Editing a minibinder against a bacterial terminase small subunit

The starting design was a 93-residue helical minibinder that lay against its target, a bacterial terminase small subunit, mainly through its first two helices. Structures and outcomes here were all computed, and none was measured.

Target sequence: MHIVSPLGQPPRYDSAWPIILDAIADGSSLKSALRLLNPCPSYSWAKKQLRNDPELKAAYREAQQDRADRLAEQLIELADTPMPEGLDGPSKSAWVQKLRVQIDVRKWTAAKLHPRTYGERLDVSVTETQISITAALAEAERRVIEGKLIDMGE

Starting binder: SEEEQEEIIEELADIIAEILDSDLDDPKNLARVEAIIEAAMRIASALESGPITPEEFAAFLDAIEEEDPDDAEEVRRAISDFFRSVAERSRHQ

A model of the two together, with the target as the first chain:
């Protein structure tokens, strides 16, 4: 089914947002969800409507929490993904790094979109490969603070 | 405000999701993606702890859009320069 706004008219609030919200709840970013519409509404248009409509904003936040659930479900599938056969040493390293990125991003995003449910659980239930990025973020934050002290000493 | 911080964090999550759609099998793209994701996560932490303003965040977004997405080293340099700028502003306050 094609969802189309007439050319030269802004997308209608009533017809666009159920499609946008359903796509977000199924795991899509707002930008990706907007691409389902033709013509595609701008990101600014969507954000302006969210700021001006508290009921829409509440539905959007609920859809983002559903998105966090979908991202968390995907972590299990990614964690069970076997490494392809026949990779040489550098390719094995690249594949592991790619998997770490995919897992860490989903964990982080779910924690930010639905912190009540995922802010603490994902730190415990995800693979040990997640430790390196989380630890790097904590160390980087400490280095920004220490960097201020060191830079002042220069 | 808290509402403004939530909007910025949602926007960072959208940026990260868009970046993950790139070809992660290309080592140059993977390195770029890691640098941008690390920067976004650090900015989110800084916003939650309060040392970075929405104006500074907007400047970071502008710097990322101006960089060539295929050059991970330029992205890393822009991120480092941004955090150095934040550190210098804190010294003047």
């Amino acid at each position: 089914m094609h969802i189309v706004s007439p050319l030269g008219q802004p997308p209608r609030y009533d017809s666009a947002w159920p499609i946008i919200l359903d796509a977000i709840a199924d795991g899509s970013s707002l930008k990706s969800a907007l691409r389902l519409l033709n013509p595609c509404p701008s990101y600014s248009w969507a954000k302006k409507q969210l700021r001006n409509d508290p009921e829409l904003k509440a539905a959007y936040r609920e859809a983002q929490q559903d998105r966090a659930d979908r991202l968390a479900e995907q972590l299990i599938e990614l964690a069970d993904t076997p490494m392809p056969e026949g990779l040489d040493g550098p390719s094995k390293s690249a594949w592991v790094q790619k998997l770490r990125v995919q897992i860490d991003v989903r964990k982080w995003t779910a924690a930010k979109l639905h912190p009540r449910t995922y802010g603490e659980r994902l730190d415990v239930s995800v693979t040990e490969t997640q430790i390196s990025i989380t630890a790097a973020l904590a160390e980087a934050e400490r280095r920004v603070i220490e960097g201020k002290l060191i830079d002042m000493g220069e | 405000s808290e509402e403004e911080q939530e909007e910025i964090i949602e926007e960072l999550a959208d940026i990260i999701a868009e970046i993950l759609d790139s070809d992660l099998d290309d080592p140059k793209n993977l390195a770029r993606v890691e640098a941008i994701i690390e920067a976004a996560m650090r900015i989110a932490s800084a916003l939650e702890s309060g040392p970075i303003t929405p104006e500074e965040f907007a400047a970071f977004l502008d710097a990322i859009e101006e960089e060539d997405p295929d050059d991970a080293e330029e992205v890393r340099r822009a991120i480092s320069d941004f955090f150095r700028s934040v550190a210098e502003r804190s010294r003047h306050q």

Acidic residues along binder helix 1 paired with target R35, K47, R51, K57, R61 and R67. Binder I16, L20, L30, I37, M41 and A44 formed a greasy face against the target helix carrying V101, V105 and W108. Each mutant was made from the best design so far, called the reference, and compared with it. Edits always refer to binder residues.

The first mutant combined E18I, A44K and R84H, and was expected to hurt binding badly. It could not be placed on the target with confidence, so only the old contacts offered clues. Binder E18 had rested on target K31 and formed a salt bridge with R35, which isoleucine cannot do. Binder A44 had sat against target W108, where lysine may have been too long, while binder R84 had no lasting contact.

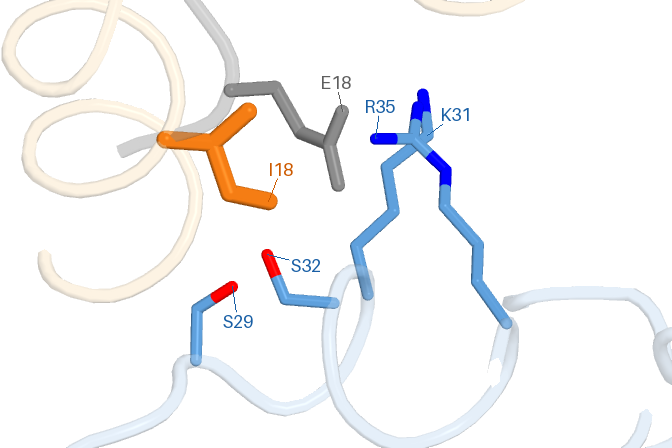
E18I near target S29, K31, S32 and R35, with the old side chain gray, the new one orange and target residues blue. The close-ups each come from a single predicted structure, whose polar contacts are dashed; the description keeps to bonds found in a majority of the models.

E18L with L24D was also expected to do severe harm. Again no reliable pose emerged. Leucine removed the charge facing target R35, and aspartate replaced a leucine that had packed against target K98. Either loss could have mattered.

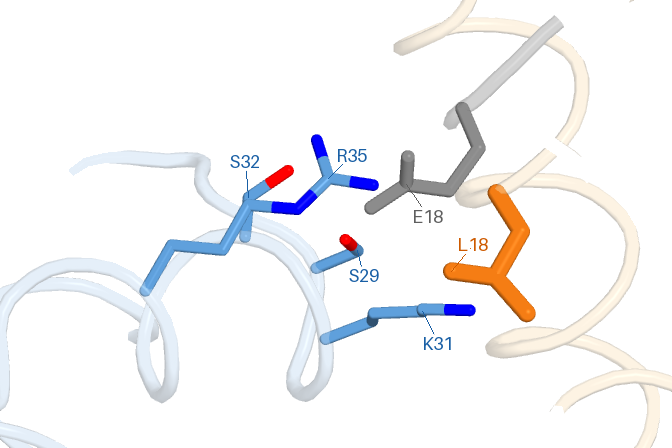
E18L beside target S29, K31, S32 and R35.

For L24A with S90E, the prediction was essentially no change, and the starting design remained the reference. Alanine still reached target K98, suggesting that position 24 did not need a large side chain, and position 90 stayed out of the interface. As the pose shifted, binder L30 gained target A94, while the salt bridges to target R51 and K47 disappeared.

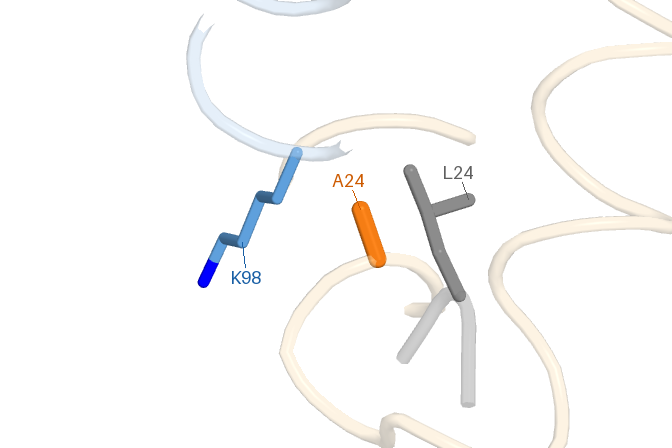
L24A next to target K98.

A17Y, I37L and E74N together were expected to help, and this mutant became the reference. Binder A17 had only grazed the target, whereas tyrosine packed against target S29 and L71. Leucine at 37 kept target V105 and added D104 and W108, and position 74 made no steady contact. In the shifted pose, binder E10 switched from target K47 to R61, and binder E18 gained hydrogen bonding to target S29. Fuller packing at 17 and 37 was a plausible cause, though neither edit was tested alone.

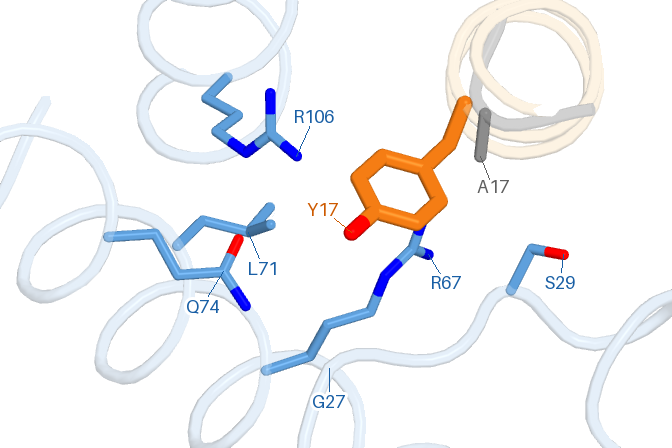
A17Y among target G27, S29, R67, L71, Q74 and R106.

A large loss was expected from Y17F, E18Q and A35R. Phenylalanine still packed well, on target L71, V105 and R106, but left S29. Glutamine at 18 retained only target K31, giving up the hydrogen bonds to S29 and S32 and the salt bridge to R35. Position 35 stayed clear of the target. Binder D14 also lost its hydrogen bond to target Y43 as the pose moved, so weakened polar anchoring may have been the problem.

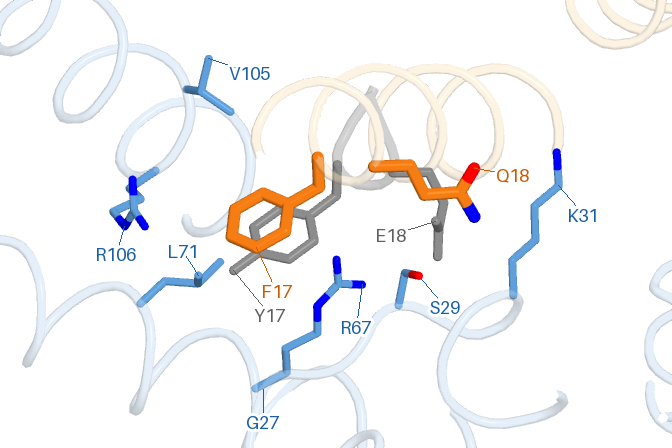
Y17F and E18Q with target S29, K31, R67, L71, V105 and R106.

The mutant carrying E18M, L30R and E65D was expected to hurt greatly. Its position on the target was uncertain. Methionine could not replace the polar bonds of binder E18. Binder L30 had nestled against target Q97, K98 and V101, so arginine would have brought positive charge close to a lysine. Binder E65 had no steady partner at this stage.

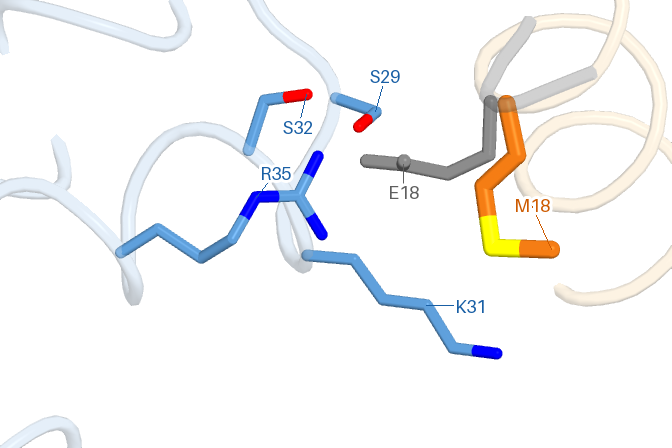
E18M near target S29, K31, S32 and R35.

D14E, E34N and A44R were likewise expected to damage binding heavily. No trustworthy complex was obtained. Binder D14 had bonded to target Y43 and R67, and an extra methylene may have misplaced its carboxylate. Asparagine shortened the side chain that reached target Q97 and V101, and arginine put a long cation beside target W108.

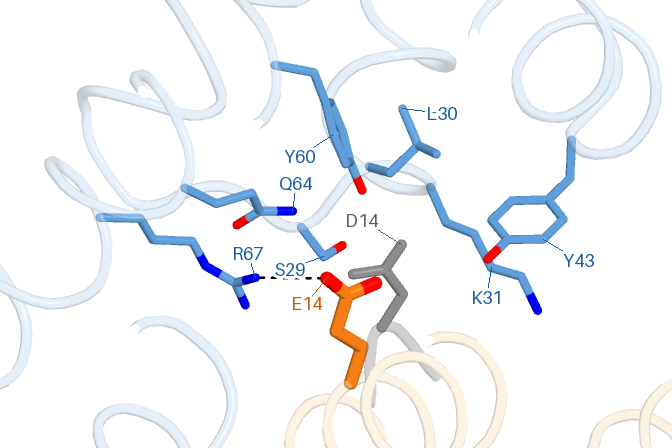
D14E among target S29, L30, K31, Y43, Y60, Q64 and R67.

With E11D, E18H and R77I, the edits were expected to help, and all were carried into a new reference. Aspartate at 11 formed a salt bridge with target K47, where glutamate had merely brushed Y43. Histidine at 18 lost the bridge to target R35 but kept hydrogen bonds to S29 and S32 and packing on K31, suggesting that the serines mattered more than the charge. Position 77 remained out of contact. The pose shifted, bringing binder A13 onto target W108 and K112 and switching a hydrogen bond of binder D14 from target Y43 to Q64.

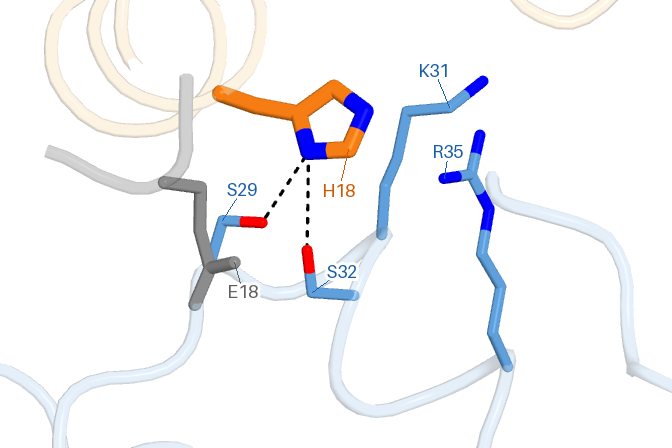
E18H beside target S29, K31, S32 and R35.

E10A alone was expected to help, so it joined the reference. Glutamate had paired with target R61, while alanine packed on target L113. Binder E6 also lost its bridge to target R61, and binder E7 settled against that arginine. With no other edit involved, this was a clean case of a salt bridge being dispensable. The small side chain perhaps let helix 1 seat more comfortably.

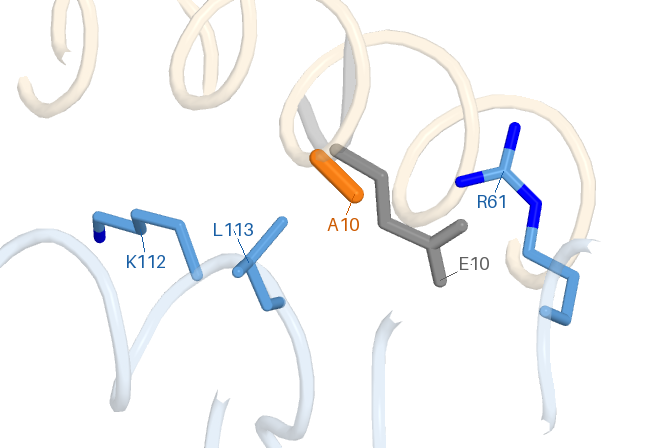
E10A near target R61, K112 and L113.

Pairing E6F with E34Y was expected to hurt a great deal. The mutant had no dependable pose. Binder E6 had hardly touched target P115, but binder E34 had hydrogen-bonded to target Q97, paired with R100 and packed on V101. Replacing that well-connected acid with a bulky neutral ring seemed the likelier cause.

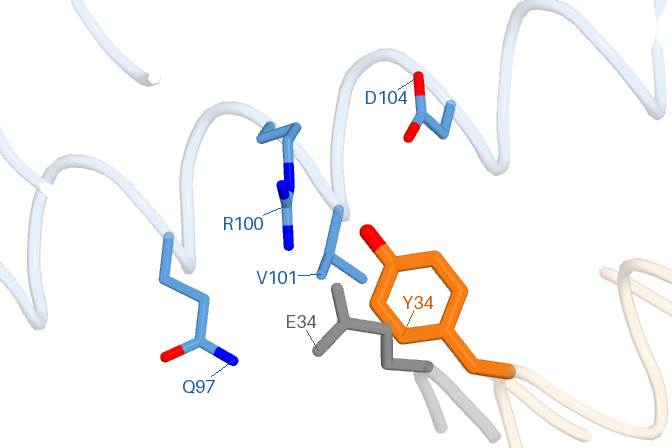
E34Y beside target Q97, R100, V101 and D104.

I9L, I16V and M41Q were expected to leave binding about where it was, and were not kept. Leucine at 9 loosened the contact with target K112, while valine at 16 and glutamine at 41 both still packed on target W108. The surroundings of that tryptophan apparently tolerated a smaller or more polar neighbor.

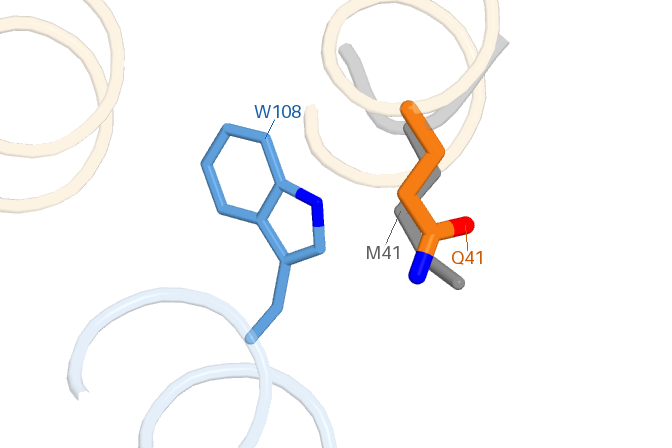
M41Q against target W108.

The combination of A10Y, H18R and L20D was expected to hurt. Tyrosine at 10 spread over target Y60, R61, Q64 and L113, yet binder A13 came away from target W108 and K112, as though the ring had propped the helix up. Arginine at 18 kept target K31 but lost both serines. Aspartate at 20 only skimmed target V105, where leucine had packed. Added contacts at one position did not make a better design.

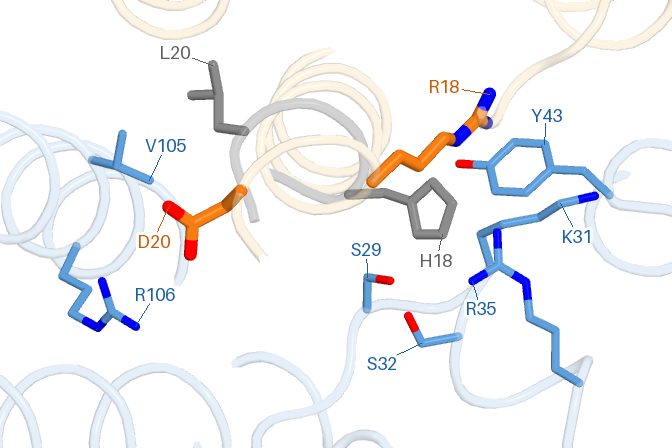
H18R and L20D with target S29, K31, S32, R35, Y43, V105 and R106.

Weaker binding was also expected from E34D with A40V. Aspartate kept the charge but scarcely reached target Q97 and lost R100 and V101, suggesting that length mattered at 34. Valine at 40 lost alanine's packing on target W108 and only grazed V105. The shifted pose gave binder Y17 a hydrogen bond to target R106, which was not enough to compensate.

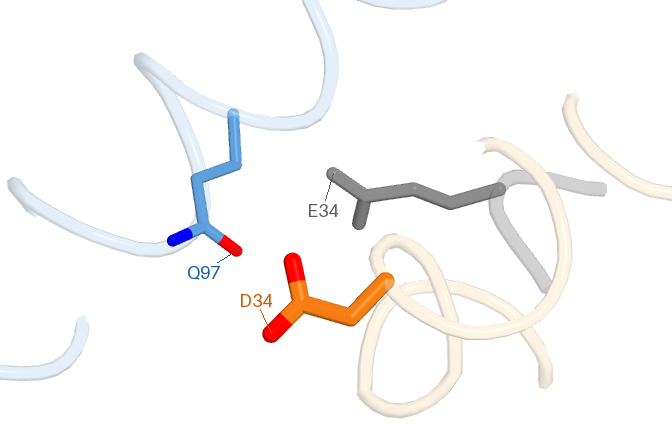
E34D next to target Q97.

Y17L, D25F and N74D were expected to hurt sharply. The binder adopted a different pose. Leucine at 17 lay on target Q102, V105 and R106, having left L71 and T109. Phenylalanine at 25 packed on target K98, and position 74 lost the contact it had by then made with target Y43. The tyrosine may have helped fix the orientation, although the rearrangement made blame hard to assign.

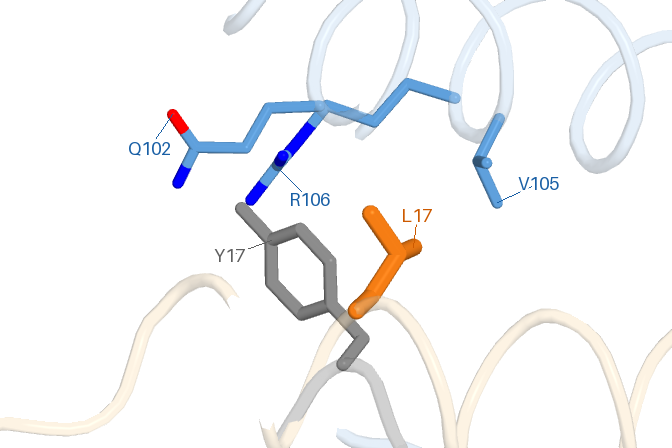
Y17L near target Q102, V105 and R106.

Another steep drop was expected for E6L, H18Q and E34T. Leucine at 6 made only glancing contacts. Glutamine at 18 held target S29 and K31 but not S32, and threonine at 34 lost target Q97, R100 and V101 altogether. Both losses echoed earlier mutants at those positions.

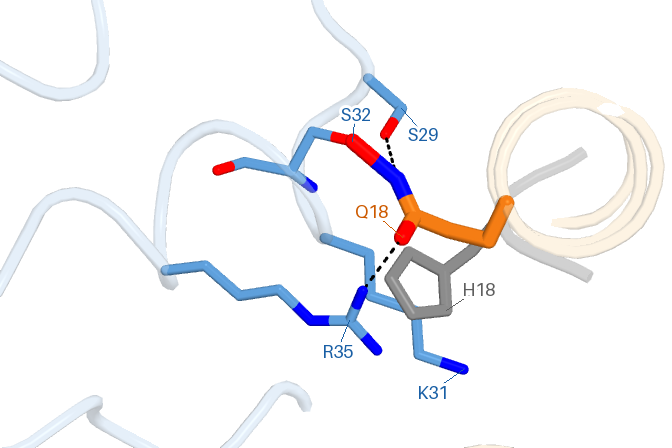
H18Q beside target S29, K31, S32 and R35.

L20I with D21E was expected to help greatly, and became the reference. Isoleucine kept the packing on target V105. Aspartate at 21 had had no steady partner, but the longer glutamate formed a salt bridge with target R106. As the pose adjusted, binder Y17 also packed on and hydrogen-bonded to that arginine. Binder A10 left target L113, and binder L30 traded target V101 for A94. Gripping R106 with both side chains probably contributed, but the edits were not separated.

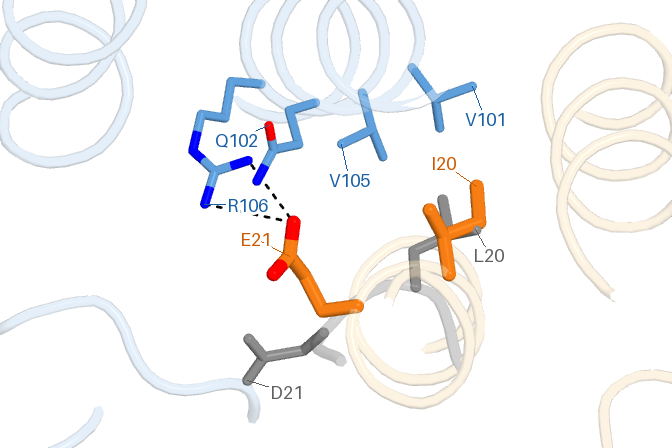
L20I and D21E with target V101, Q102, V105 and R106.

That mutant was the best design overall, with a confidently modelled interface and far better predicted binding than the start. It carried E10A, E11D, A17Y, E18H, L20I, D21E, I37L, E74N and R77I.

Final binder: SEEEQEEIIADLADIIYHIIESDLDDPKNLARVEAILEAAMRIASALESGPITPEEFAAFLDAIEEEDPDDAENVRIAISDFFRSVAERSRHQ

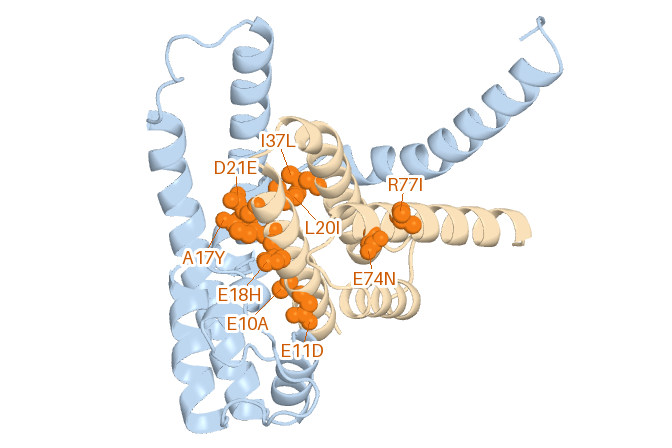
The whole final complex, with the target pale blue, the binder pale orange and side chains that differ from the start as orange spheres.

For this target, the predictions favored a mostly hydrophobic face over target V101, V105 and W108, supplied by binder positions 13, 16, 20, 24, 37, 40 and 41, with leucine at 30 beside target K98. They favored tyrosine at 17 between target L71 and R106, histidine at 18 bonding to target S29 and S32, and a small residue at 10. Around that core, they favored acids of the right reach: aspartate at 11 for target K47 and at 14 for R67, and glutamate at 21 for target R106 and at 34 for Q97.

The predictions went against mutants with greasy residues, glutamine or arginine at 18, any tested replacement of binder Y17 or E34, aspartate at 20 or 24, arginine at 30, or long cations at 44. Those edits always came with others, so each is a caution rather than an isolated effect.